Scientist: How does a small helical binder cover a site where greasy side chains lie among histidines and charged groups? The target is an SDR family oxidoreductase from Rhodococcus.

Target sequence: MDSTQLNPQTKPTRDRLVLVTGVEQPEGTSAARTLGMHGFDVIAHSFTSEAAEQIAQDITGIGGRATAAVADLSIGGEVDRLFTAVEDTHGQIDTVIHAAWIPGPESTGTSLQSIHPHDWDRFLHAHLRMLFTTVRRAMQSMSDRNHAGSIVTVVGVDRSAADTGEATLARQVIGGAIEAFTAAAAHDISARTVQVNTIRLVDELPSPAFSGEHITPDFDTALVFLADPAHHSWSGKVLSAPTPAPAARFADVH

Starting minibinder, 64 residues: SRREELFREMQEALRKAKTREERRRIRREYFKKMYMDVYEELAEIFGPEELEEPIRRFPRRFRD

Backbone model:
Amino acid sequence: MDSTQLNPQTKPTRDRLVLVTGVEQPEGTSAARTLGMHGFDVIAHSFTSEAAEQIAQDITGIGGRATAAVADLSIGGEVDRLFTAVEDTHGQIDTVIHAAWIPGPESTGTSLQSIHPHDWDRFLHAHLRMLFTTVRRAMQSMSDRNHAGSIVTVVGVDRSAADTGEATLARQVIGGAIEAFTAAAAHDISARTVQVNTIRLVDELPSPAFSGEHITPDFDTALVFLADPAHHSWSGKVLSAPTPAPAARFADVH
Amino acid sequence: SRREELFREMQEALRKAKTREERRRIRREYFKKMYMDVYEELAEIFGPEELEEPIRRFPRRFRD
Repeated sequence: MDSTQLNPQTKPTRDRLVLVTGVEQPEGTSAARTLGMHGFDVIAHSFTSEAAEQIAQDITGIGGRATAAVADLSIGGEVDRLFTAVEDTHGQIDTVIHAAWIPGPESTGTSLQSIHPHDWDRFLHAHLRMLFTTVRRAMQSMSDRNHAGSIVTVVGVDRSAADTGEATLARQVIGGAIEAFTAAAAHDISARTVQVNTIRLVDELPSPAFSGEHITPDFDTALVFLADPAHHSWSGKVLSAPTPAPAARFADVH
Repeated sequence: SRREELFREMQEALRKAKTREERRRIRREYFKKMYMDVYEELAEIFGPEELEEPIRRFPRRFRD
């Protein structure tokens, strides 16, 4: 009855608590579902109640543990409220997966010479503020408690069959900024107990005949590996993984 | 995928379990298998020297 490998006087270790931001994004959906399947207690965050509730229900429906959360991450007070509420109801957040994305104003999806300067400024501001406030608050939660935590930023390169550099210029700049911020945060003095890494989503079809050296783990493998600092000593790293397939994993289970 | 199959097997075993202790044991067993599958994939890609020994790094709630 009593496990001989567990000290009866030591309280049982609780499930690791993960906050996944932006579960309405395909990579956020995949991250939340994957970590729920791997025994994490998931806080599924979205900008809207509908998306957050749907993903939380999907996870609990397959036997995982999840709770929906709603916040506008570009607003620092809402980020503070989100973290405080989670800490009060669930305890120490062990892992943050930052997959949230704010769509840019219409002209930011056009060619360089067509991007309006005001649209550019608003797009960068919204994303950098969201990144800054979220990672800063996560770091405070973990470092102030001397907690061995993990922060993972997810950077996607948006794809279409006819995708061009012109259509993705602003998105590529944001992606580069997220990677640079992540690397710098990993070396910040406040990251003493916290691992900070990036998953870079890549096209899954490199030519095997061309190089054959672009061997990458699946997205769910990379995610599970980076999400728990007990698995590794990596920090400040960029790990490439193919963009996850949409929701197919839960469909296969059901 | 193999992890999805393990997850389905775990859920079926949990449905048949009769006690809270049995459910905890079942979760421990299957999450350990799923973690080892992750480790094996990474070791194949990066080589084992880039990774720490999985027994020492297996999450505490699943250690024997």

Colleague: The structures and binding changes here all come from computation, not from laboratory measurement.

Scientist: Binder Glu50, in helix 3, only grazes target Trp234. What does E50L do?

Colleague: It is predicted to weaken binding. Leucine rests against target His231, but the binder sits differently, so the new contact may come at the expense of the original fit.

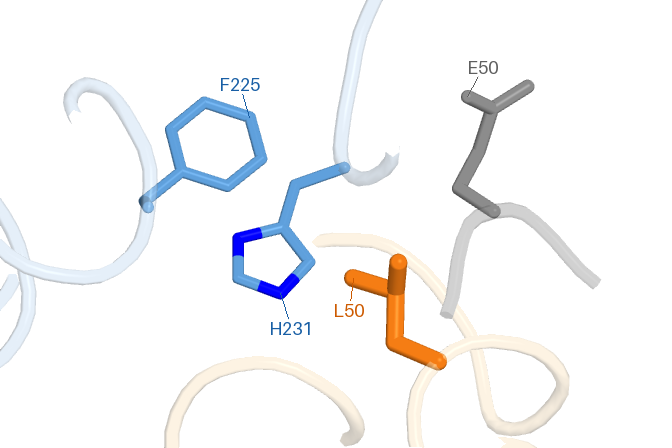
E50L near target Phe225 and His231, with the old side chain gray, the new one orange and target residues blue. Dashes in these pictures mark polar contacts in a single prediction; the text counts only contacts that most of the models share.

Scientist: In helix 1, binder Phe7 lies against target Met37 and Ile62. What about F7L?

Colleague: That design is expected to be a much weaker binder. No reliable placement emerges, which suggests that leucine's greasiness cannot substitute for a flat ring.

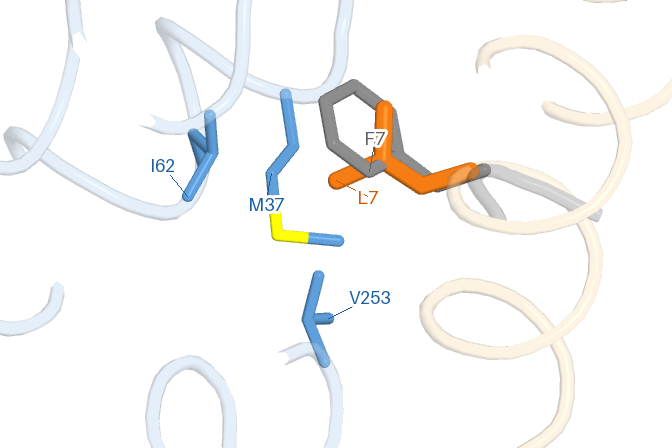
F7L overlaid on the earlier pose, beside target Met37, Ile62 and Val253.

Scientist: And F7E, facing the same pair?

Colleague: It is predicted to destabilize the complex severely. The binding arrangement is again uncertain, plausibly because a carboxylate is costly to strip of water beside nonpolar side chains.

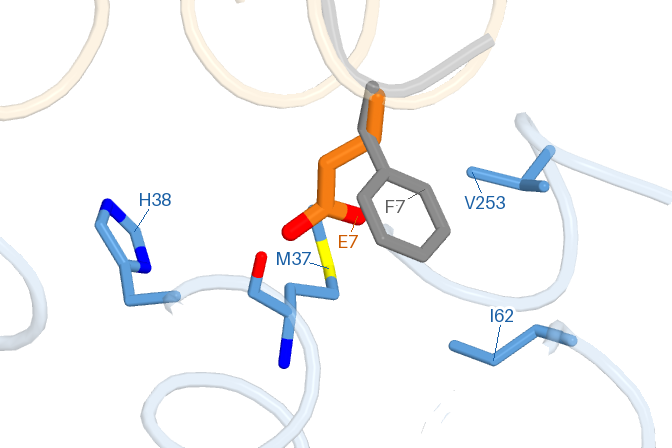
F7E overlaid on the earlier pose, beside target Met37, His38, Ile62 and Val253.

Scientist: Binder Arg57, in a loop, has no lasting target contact. How does R57Y fare?

Colleague: It is predicted to strengthen binding, and this design becomes the current lead. Tyrosine meets target His231 and the binder shifts: its Arg27 gains a salt bridge to target Asp15, while its Gln11 loses a hydrogen bond to the target's Ile62 backbone. Either adding the ring or removing arginine could be responsible.

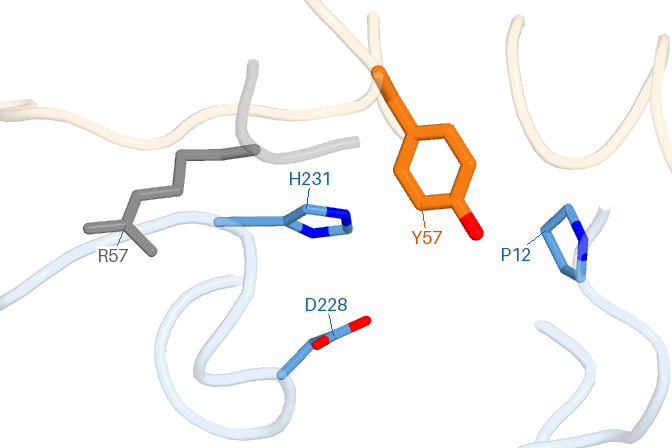
R57Y with target Pro12, Asp228 and His231.

Scientist: Back at binder Glu50, which brushes target Trp234, what does E50R give?

Colleague: A design expected to be a far weaker binder than the current lead, with no dependable pose. Since leucine also does poorly, the negative charge may matter, though the contacts don't show why.

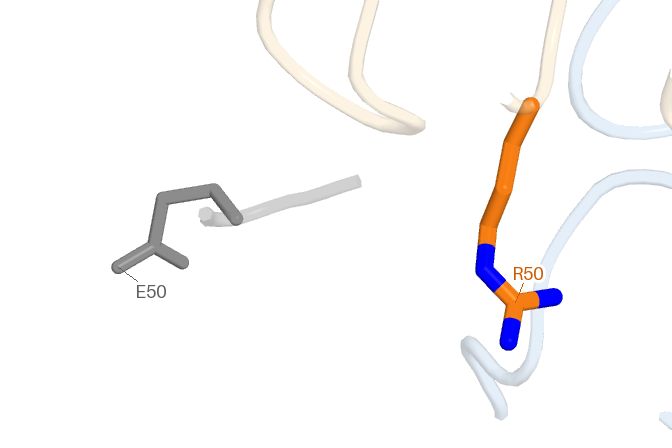
E50R overlaid on the earlier pose.

Scientist: Binder Leu51, in helix 3, leans on target Phe225. What happens with L51K?

Colleague: It is predicted to weaken binding greatly. Lysine finds no consistent partner and the binder docks differently, probably because a charged tip makes poor cover for phenylalanine.

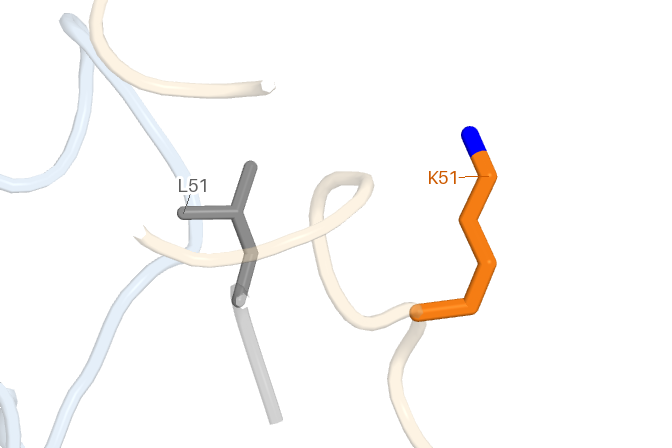
L51K, with the old binder overlaid on the new pose.

Scientist: Binder Tyr57 touches target His231. What about Y57P?

Colleague: Predicted binding is essentially unchanged, and the current lead keeps tyrosine. Proline makes no sustained contact, though a shift brings binder Val38 against target Thr221. Perhaps the earlier gain owes more to losing arginine than to adding a ring.

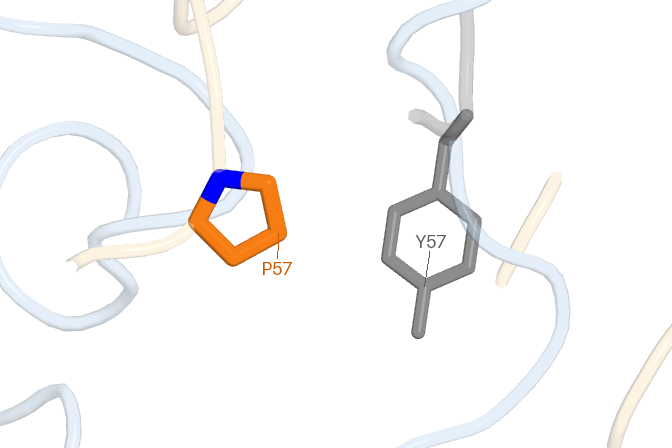
Y57P, with the old binder overlaid on the new pose.

Scientist: Binder Arg56, in helix 3, skims target Ala230 and His231. What does R56M do?

Colleague: It is predicted to destabilize the complex sharply, leaving no trustworthy placement. Such light contacts don't explain so large a loss.

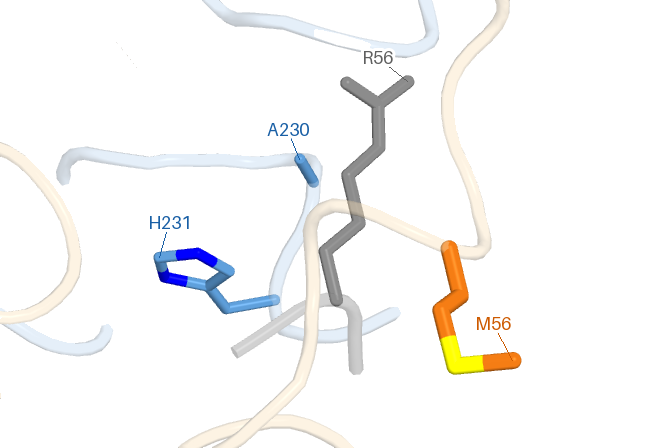
R56M overlaid on the earlier pose, beside target Ala230 and His231.

Scientist: In helix 2, binder Leu42 nestles against target Pro217, Thr221 and Phe225. And L42M?

Colleague: It is predicted to stabilize the complex, and joins R57Y in the current lead. Methionine keeps those partners, and its flexible, unbranched chain may fit them better. As the pose adjusts, binder Arg3, Val38 and Leu51 gain packing against target His38, Phe225 and Trp234 respectively, while binder Tyr35 leaves target His231.

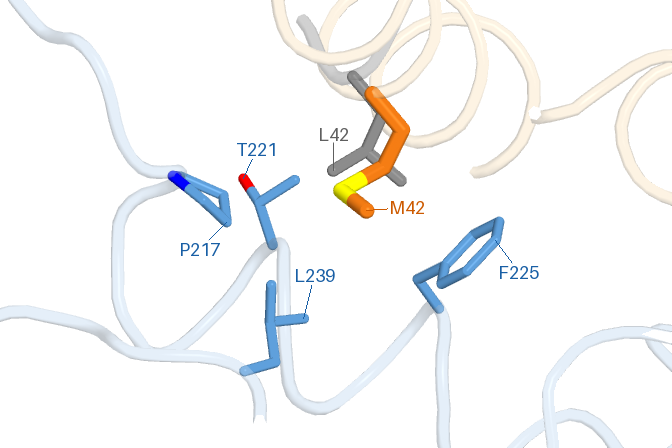
L42M among target Pro217, Thr221, Phe225 and Leu239.

Scientist: Binder Phe7 still covers target Met37 and Ile62. How does F7H compare?

Colleague: It is expected to bind about as well, so phenylalanine stays. In a shifted pose, histidine lies against target Met37 and hydrogen-bonds to the backbones of that residue and Ile62. Given the leucine and glutamate results, a flat aromatic ring seems to be what counts.

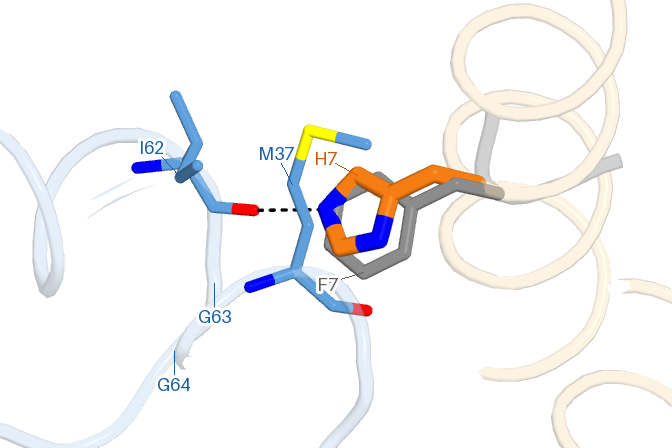
F7H with target Met37, Ile62, Gly63 and Gly64.

Scientist: Binder Glu52, in helix 3, has no regular partner on the target. What comes of E52P?

Colleague: The predicted stability of the complex hardly moves, and the edit is not kept. Proline reaches target Phe225, His231 and Trp234. The binder shifts, its Val38 meeting target Thr221, its Ile55 meeting target Ala230, and its Tyr35 trading target Val224 for His231. Proline's backbone constraint may offset the added packing.

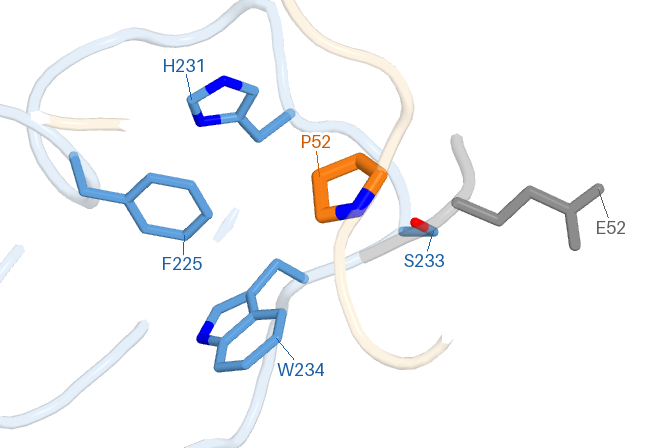
E52P with target Phe225, His231, Ser233 and Trp234.

Scientist: Binder Tyr35, in helix 2, presses on target His38 and Val224 and hydrogen-bonds to that histidine's backbone. What about Y35Q?

Colleague: Binding is predicted to stay level, and tyrosine remains. Glutamine contacts target His231 instead, and a shift brings binder Met42 onto target Trp234, possibly compensating for the lost contacts.

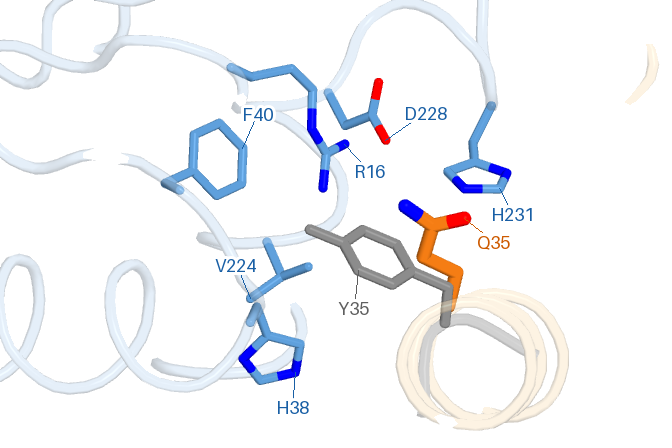
Y35Q with nearby target residues, including His38, Val224 and His231.

Scientist: Binder Val38, a turn along, sits against target Val224 and Phe225. What does V38T do?

Colleague: It is predicted to weaken binding substantially. Threonine keeps target Val224 and touches and hydrogen-bonds to His38, but loses Phe225. Contacts rearrange elsewhere too: binder Arg3 gains a salt bridge to target Asp218, while binder Arg27 loses its bridge to target Asp15. Threonine is shaped much like valine, so the likely problem is a hydroxyl on a nonpolar patch.

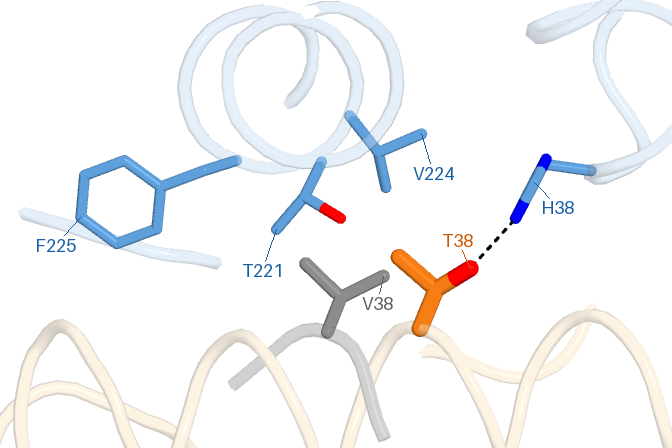
V38T among target His38, Thr221, Val224 and Phe225.

Scientist: Binder Met42 contacts target Pro217, Thr221 and Phe225. How about M42Y?

Colleague: That design is expected to be a much weaker binder, and it has no convincing docked arrangement. A space that accepts leucine and methionine is probably too tight for a rigid ring.

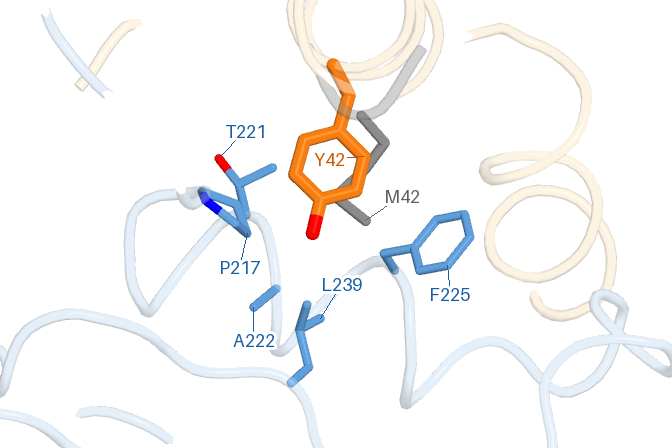
M42Y overlaid on the earlier pose, among target Pro217, Thr221, Ala222, Phe225 and Leu239.

Scientist: Binder Phe31, in helix 2, lies over target His38 and Gly39. And F31M?

Colleague: Predicted binding is about the same, so the current lead stands. Methionine keeps only target His38, while binder Tyr35 gains a hydrogen bond to target Arg16 and binder Pro59 settles against that arginine. The ring appears dispensable here.

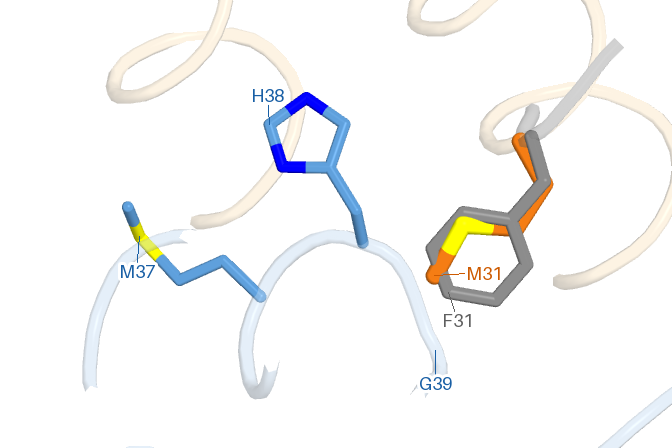
F31M beside target Met37, His38 and Gly39.

Scientist: Which design is best overall?

Colleague: L42M+R57Y, which is expected to be a far stronger binder than the start and has a confidently modelled interface.

Its sequence: SRREELFREMQEALRKAKTREERRRIRREYFKKMYMDVYEEMAEIFGPEELEEPIRYFPRRFRD

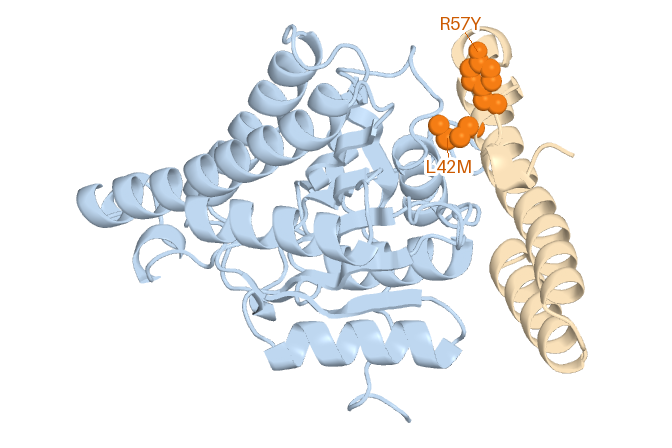
The final complex, with the target pale blue, the binder pale orange and the L42M+R57Y side chains as orange spheres.

Scientist: So what does this target want from a binder?

Colleague: The predictions favor nonpolar cover around target Phe225: valine at binder position 38, flexible methionine at 42 and leucine at 51. They also favor a flat ring at binder position 7, against target Met37 and Ile62, and tyrosine or proline over arginine at binder position 57. Binder positions 31 and 35 tolerate methionine and glutamine respectively.

On the binder, they argue against a hydroxyl at 38, lysine at 51, a bulky ring at 42, and leucine or glutamate at 7. They also favor keeping binder Glu50 and Arg56, a reminder that light contact does not make a residue safe to replace.